The target, a putative phage metallopeptidase domain-containing protein from Bacillota: MTMFPAGEYNGLPFIFGGSFMAAWEDAPDLMELAAKVIAAREEVAHVEVDQVLFLRELETKPPALARCYRFHTHPIGFFSEKPWGIVFYWMNCDYMSQEQLALLMFHELLHIPPTGNKLIQHDVQDFRQVLGIDLDWSEPGREVPKILGVMNL

The starting design, a 91-residue minibinder: HELSKEEKRELIRSEYKEALRELRQDYAIEFLSFIQKEEEANGIDEGAIDADEENFSPPIKKKFQELKSEFLERKKEIEEAAEELLKEVDQ

In silico complex, binder last:
């Protein structure tokens, strides 16, 4: 509960469509998923989850399942105080199994470089490290290898 | 029963920190939403986006300055409200 008048503070959330159905939300479950993927895959072991803003977008269908952003200290880093962002576009992802979501997270984390701040772009419209696990990993209903083991049981 | 003065101060500080955290997230989200719309309108289909200020189009730069100004004003309002509540505890 806030100590401040709701009208003064909630003006911004109402611009985004009100207090109950924000188009974007904080995604601590995606942060937990990322931590598991980082622990399971050496290719992304350099990523620090507390340096990444994890979000879920609930209302649009852009032509992407997810995106990774590099934030600079200006401008988005000015607000978030984190150098990276990962967003899952949930209307495009909500069919995915937990195993497919793990591969999607692995894909997004591969954009974050082990050193420096230059984003790593796709080498074949995906990453070879993901394609090597399953070529069709994002297909609806596809059974994919469990990169996190049997934790989903 | 009634909170001690120190317990009231701790509550006020905790509420201030949460209010600031929410404000930061709201403005980051607002800006990301705007950037996404501008990039989709321009046909950009990249898996990773470098949100570097030097790469921003004029509309995106303008939006950032608008949001920054609003954010700083609202941050100041939250700070002033918390400061006023802390003064009331001391009286």
């Amino acid at each position: 509960m806030t100590m401040f008048p709701a009208g003064e503070y909630n003006g911004l959330p109402f611009i985004f469509g009100g207090s109950f159905m924000a188009a974007w939300e904080d995604a601590p479950d995606l942060m937990e998923l990322a931590a598991k993927v980082i622990a399971a895959r050496e290719e992304v072991a350099h990523v620090e989850v507390d340096q990444v803003l994890f979000l879920r977008e609930l209302e649009t269908k852009p032509p992407a399942l997810a995106r990774c952003y590099r934030f600079h200290t200006h401008p988005i880093g000015f607000f978030s105080e984190k150098p990276w962002g990962i967003v899952f576009y949930w209307m495009n992802c909500d069919y995915m199994s937990q195993e497919q979501l793990a591969l999607l997270m692995f894909h997004e984390l591969l954009h974050i470089p082990p050193t420096g701040n230059k984003l790593i772009q796709h080498d074949v419209q995906d990453f070879r490290q993901v394609l090597g696990i399953d070529l069709d990993w994002s297909e609806p209903g596809r059974e994919v290898p469990k990169i996190l083991g049997v934790m989903n049981l | 029963h009634e909170l001690s003065k120190e317990e009231k101060r701790e509550l006020i500080r905790s509420e201030y920190k949460e209010a600031l955290r929410e404000l930061r997230q709201d403005y980051a989200i607002e800006f990301l939403s705007f950037i996404q719309k501008e990039e989709e309108a321009n046909g950009i289909d990249e898996g990773a986006i470098d949100a570097d200020e030097e790469n921003f189009s004029p509309p995106i730069k303008k939006k950032f300055q608008e949001l920054k100004s609003e954010f700083l004003e609202r941050k100041k309002e939250i700070e002033e409200a918390a400061e006023e509540l802390l003064k009331e505890v001391d009286q």

The binder's two helices lay around a hydrophobic patch formed by target Ile76, Phe78 and Phe79, with helix 1 also reaching target Trp24, Tyr69 and Phe71. A short binder strand paired with the backbone of target Cys68 and Arg70, near the target's His107, Glu108 and His111. All structures and binding effects here were computed, not measured.

Trial 1 combined E40D in helix 1 with L72S in helix 2. Glu40 had grazed target Pro62, and Leu72 had rested on target Phe78. The variant was predicted to perform on par with the starting design, which remained the template. Asp40 formed a salt bridge with target Arg67, but Ser72 made no lasting contact, the pose shifted, and binder Asp50 lost its salt bridge to target Arg70. Gains and losses may have cancelled.

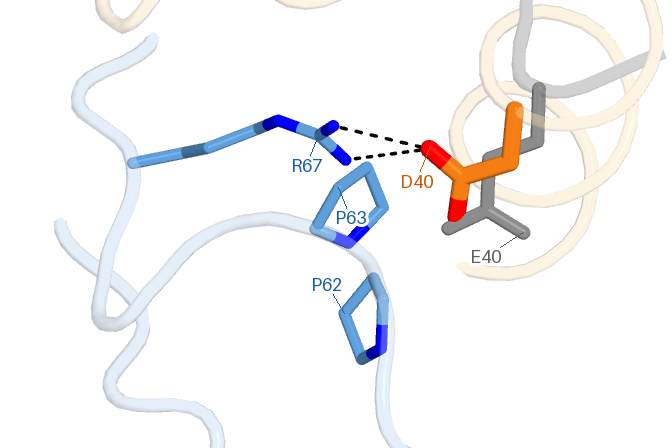
E40D near target Pro62, Pro63 and Arg67, with the old side chain gray, the new one orange and target residues blue. Here and below, any dashes link polar atoms that lie close in one sampled model; a bond that most other predictions lack is treated as absent in the text.

Trial 2 tried D50Y in the strand and R74F in helix 2. Asp50 had paired with target Arg70 and hydrogen-bonded to target His72, while Arg74 had only brushed target Gly11. With these mutations, the binder was expected to bind much as before. Tyr50 lay against target Arg70 and Leu119, hydrogen-bonding to the latter's backbone, and Phe74 met target Pro13. The new packing perhaps just repaid the lost polar contacts.

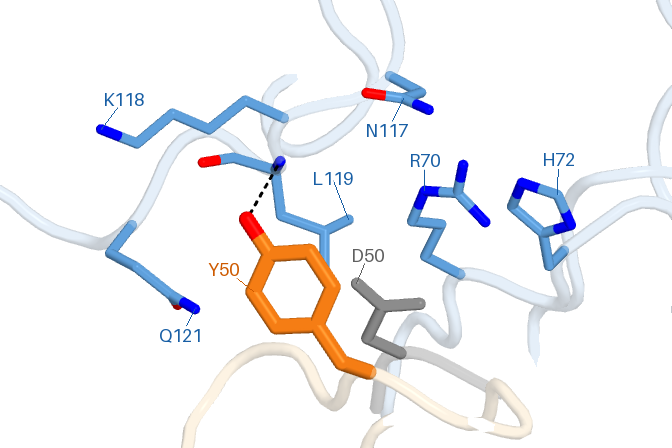
D50Y with target Arg70, His72 and Leu119.

Trial 3 made F64Y and R74M, both in helix 2. Phe64 had sat on target Pro75 and Phe79, and Arg74 had skimmed target Gly11. The pair made for an essentially unchanged binder in the prediction. Tyr64 kept that packing and added a hydrogen bond to the backbone of target His74, and Met74 reached target Leu12. Binder Asp50 lost its salt bridge, which may have offset these additions.

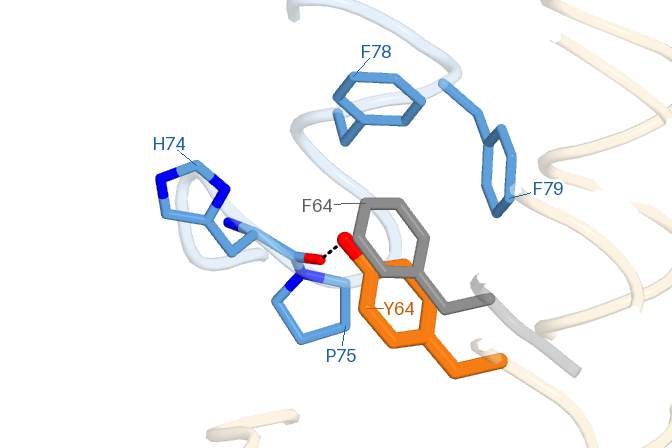
F64Y with target His74, Pro75, Phe78 and Phe79.

Trial 4 paired A51M in the strand with A82S in helix 2. Ala51 had shared a backbone hydrogen bond with target Arg70, and Ala82 had hardly reached target Phe4. The variant's computed performance was level with the template's. Met51 kept the backbone bond and nestled against target Tyr69, Phe71 and Ile76, while Ser82 had no stable partner. The contacts did not explain why the extra packing brought no benefit.

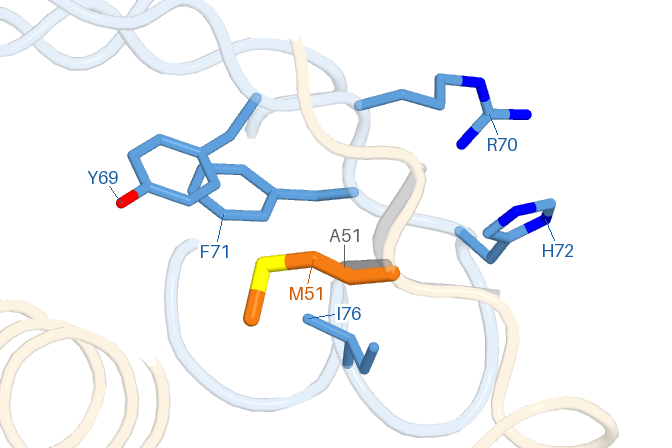
A51M with target Tyr69, Arg70, Phe71 and Ile76.

Trial 5 introduced F31D in helix 1 and G47D in the loop before the strand. Phe31 had covered target Ile76 and Phe79, and Gly47 had made a backbone hydrogen bond with target Cys68. The binder was now predicted to bind more avidly, and this became the template. Asp31 still touched the same residues. Asp47 kept the backbone bond and hydrogen-bonded to target His107 and His122, despite the like charge of target Glu108 nearby. Binder Glu53 also gained a backbone hydrogen bond with target His74. Offering the histidines a carboxylate was a plausible source of the gain, but neither mutation was tested alone.

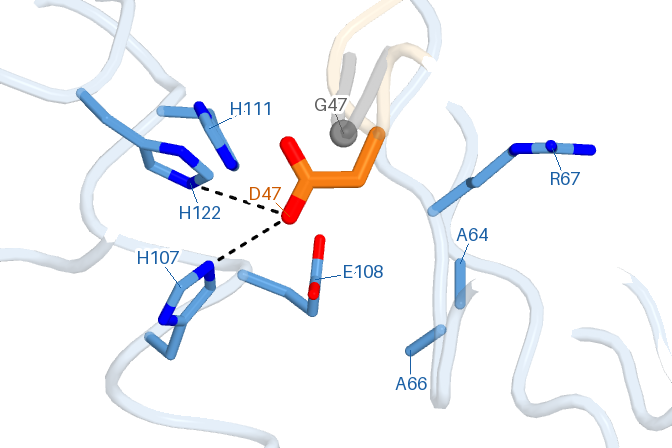
G47D with target His107, Glu108, His111 and His122.

Trial 6 combined R24Q in helix 1 with R74E. Arg24 had hydrogen-bonded to the backbone of target Phe78 and Phe79 and formed a salt bridge with target Glu81. In this template, Arg74 had leaned on target Ile15. The mutations made for a far worse predicted binder. Gln24 managed only a hydrogen bond to target Glu81, and Glu74 left the interface. Losing Arg24's network probably mattered most, since earlier replacements of Arg74 had been tolerated, though the new negative charge could have contributed.

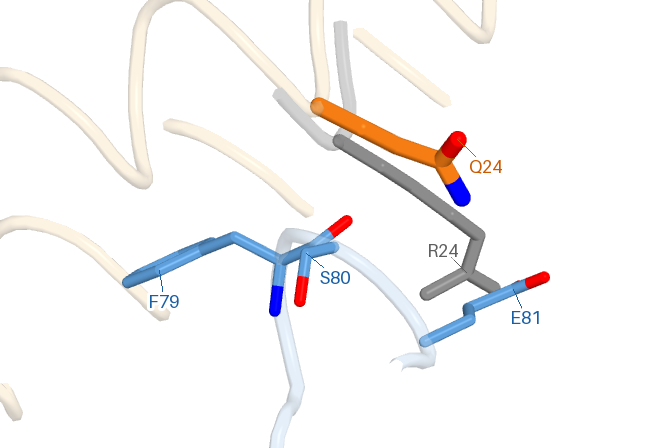
R24Q with target Phe79, Ser80 and Glu81, the old binder laid onto the new pose.

Trial 7 tested Y27K in helix 1 with D50V. Tyr27 had lain on target Phe79, and Asp50 had touched target Arg70 and hydrogen-bonded to target His72. The variant was modelled to perform worse than the template. Lys27 still reached Phe79, but Val50 retained only Arg70, the pose moved, and binder Asp52 and Glu53 lost contacts with the target's His72 to His74 loop. Either a looser hold on that loop or the missing aromatic ring could have been responsible.

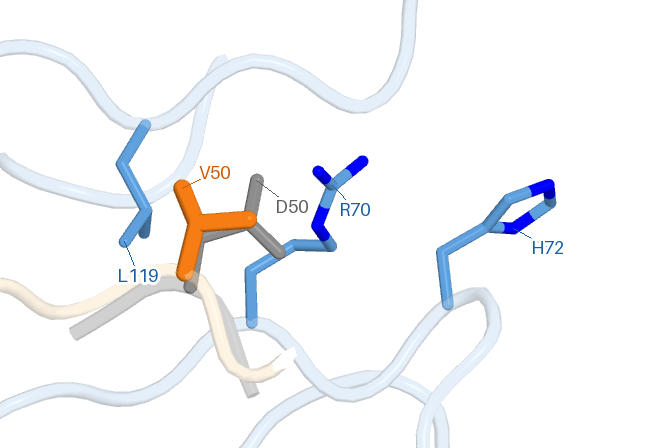
D50V with target Arg70, His72 and Leu119.

Trial 8 made L11P in helix 1 and L67I in helix 2. Leu11 had contacted target Met3, and Leu67 target Phe79. With both, the binder was expected to bind far less avidly. Ile67 stayed on Phe79, whereas Pro11 lost Met3, and binder Glu53 came away from target His74. Proline lacks the backbone NH that a helix relies on, making it the likelier culprit, although the branched isoleucine may also have fitted poorly.

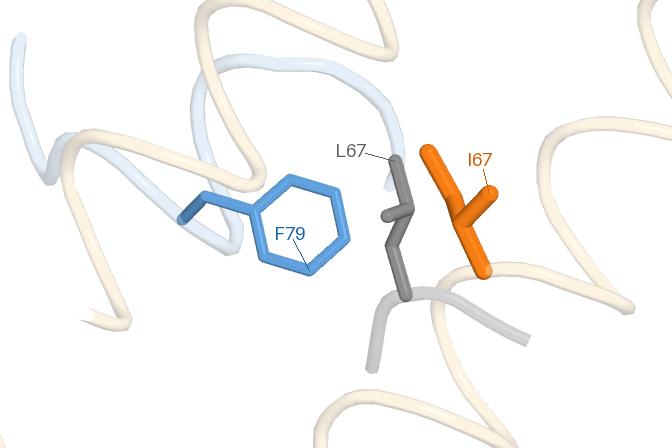
L67I with target Phe79.

Trial 9 was the single mutation K68H in helix 2, where Lys68 had lain against target Phe78. It made for a worse binder in the calculation. His68 still touched Phe78, but the backbone bond between binder Glu53 and target His74 disappeared. A short, polar ring may have suited this spot less than lysine's aliphatic stem.

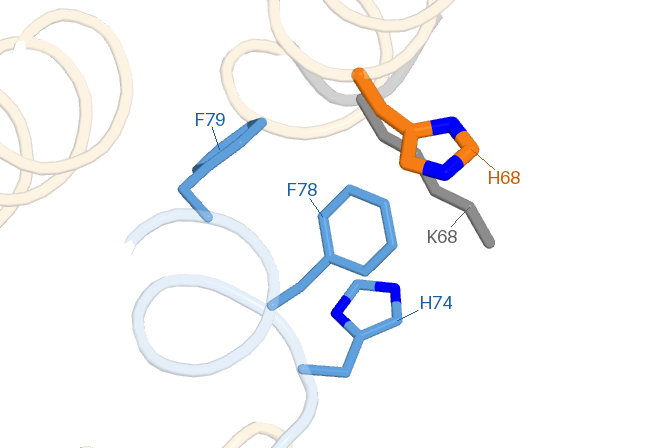
K68H with target His74, Phe78 and Phe79.

Trial 10 brought Q25L and A28T into helix 1. Gln25 had rested on target Asp26, and Ala28 on target Ser80. The variant was predicted to outperform the template, and both mutations were carried forward. Thr28 added packing against target Leu53 and a hydrogen bond to the backbone of target Ser80. Leu25 stayed on target Asp26, which gained a salt bridge from binder Arg21. Threonine's methyl and hydroxyl seemed well matched to this partly polar spot, though Leu25 may have shared the credit.

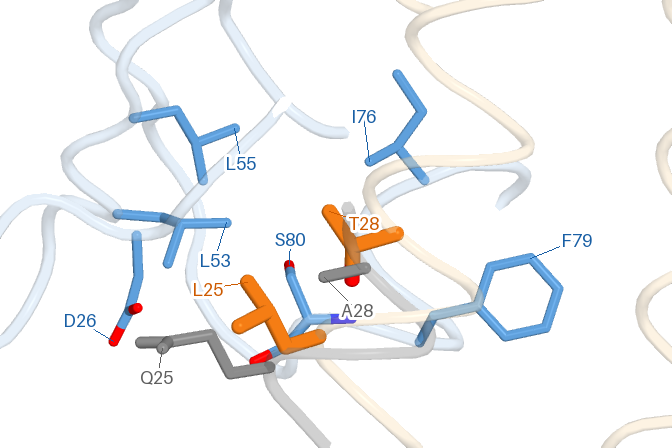
A28T and Q25L with target Asp26, Leu53 and Ser80.

Trial 11 tried E22P and L32A, also in helix 1. Glu22 had had no regular partner, while Leu32 had sat among target Trp24, Tyr69, Phe71 and Ile76. The modelled binder bound less avidly. Of those residues Ala32 reached only Tyr69, Pro22 grazed target Asn10, and the pose shifted, with binder Arg21 losing its salt bridge. An underfilled hydrophobic pocket, a helix strained by proline, or both could account for this.

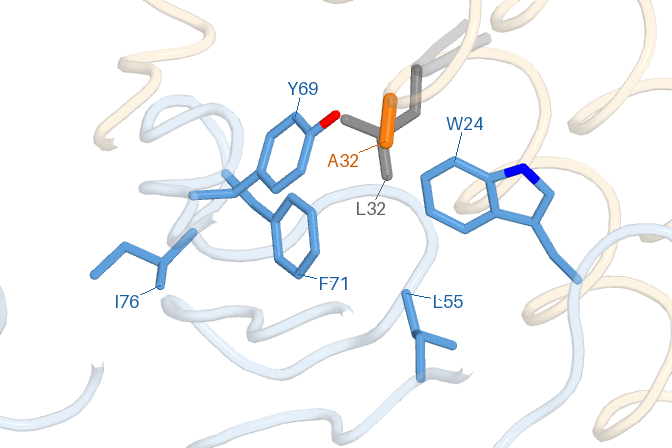
L32A with target Trp24, Tyr69, Phe71 and Ile76.

Trial 12 made R24Y alone, replacing the arginine that had engaged target Glu81 and the backbone of target Phe78 and Phe79. The prediction was a worse binder. Tyr24 lay against Phe79 and Glu81 but made neither the hydrogen bonds nor the salt bridge, and binder Leu72 slipped off target Phe78. Together with R24Q, this suggested that neither bulk nor a neutral polar group could stand in for the guanidinium.

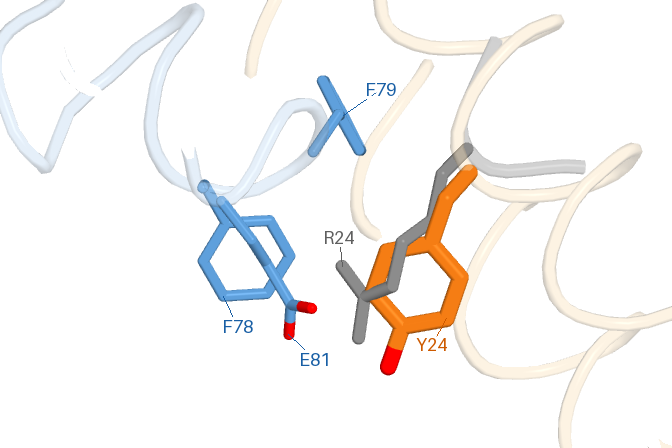
R24Y with target Phe78, Phe79 and Glu81.

Trial 13 combined D31Q with D52S, just after the strand. Asp31 had touched target Ile76 and Phe79, and Asp52 target His72. The variant was computed to perform about as well as the template, which stayed in place. Gln31 kept Phe79 and Ser52 kept His72, so neither negative charge appeared essential. That fitted the idea that Asp47 had driven the gain in trial 5.

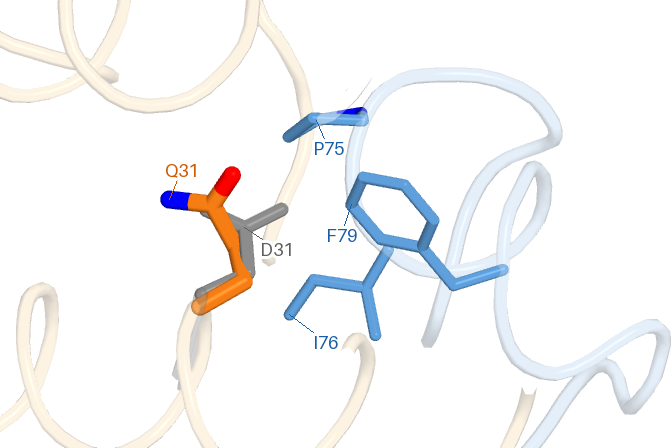
D31Q with target Pro75, Ile76 and Phe79.

Trial 14 paired I29V in helix 1 with K68I. Ile29 had contacted target Trp24 and Leu55, and Lys68 target Phe78. The binder was expected to bind just as before, and neither mutation was kept. Both positions retained their partners, with Val29 adding target Met21 and Ile68 adding target Phe79, while binder Gln36 lost its hydrogen bond to target Tyr89. Aliphatic packing, more than charge, seemed to be what position 68 supplied.

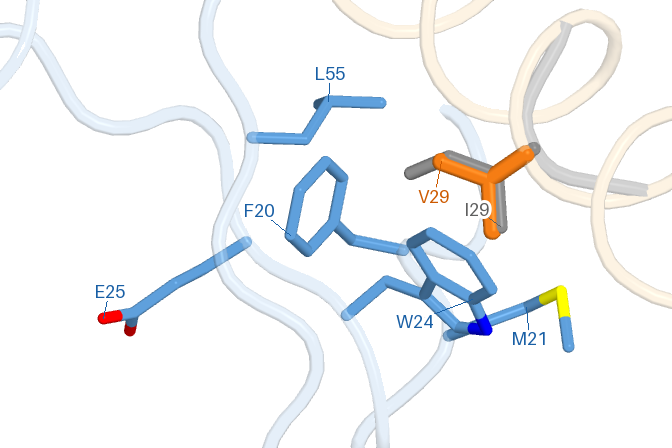
I29V with target Met21, Trp24 and Leu55.

Trial 15 was D26N in helix 1, where the binder's Asp26 had made no persistent contact in the template. It made for a better predicted binder and was kept. Asn26 only brushed target Gly18 and Ser19, while binder Ile12 gained target Phe4 and binder Asp31 lost target Ile76. These small changes did not clearly explain the gain, though a neutral amide may have been cheaper to desolvate at the interface rim.

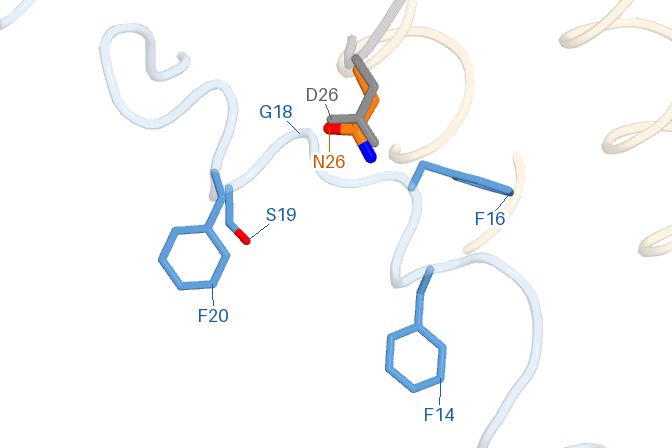
D26N with target Phe16, Gly18 and Ser19.

The best design carried Q25L, D26N, A28T, F31D and G47D, and was predicted to bind far better than the start, with a confidently modelled interface: HELSKEEKRELIRSEYKEALRELRLNYTIEDLSFIQKEEEANGIDEDAIDADEENFSPPIKKKFQELKSEFLERKKEIEEAAEELLKEVDQ

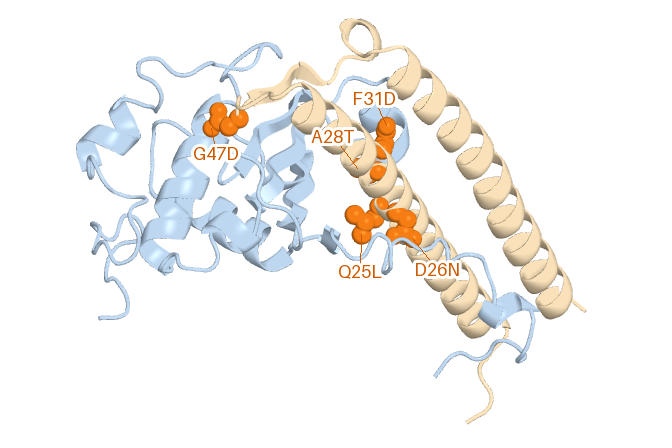
The final complex, with the target pale blue, the binder pale orange and side chains that differ from the start as orange spheres.

Overall, the predictions favored a binder that surrounded target Phe78 and Phe79 with aromatic and aliphatic side chains and paired its strand with target Cys68 and Arg70. The clearest preferences were arginine at binder position 24, asparagine over aspartate at 26, and lysine over histidine at 68, where isoleucine also seemed acceptable. Paired mutations pointed, less certainly, to aspartate at 47 for the target's histidines, leucine at 25 with threonine at 28, a large hydrophobic residue at 32, and keeping Tyr27 along with a hydrogen-bonding side chain at 50. The predictions argued against giving up Arg24 or putting proline in helix 1, and added packing alone, as with Met51, earned nothing.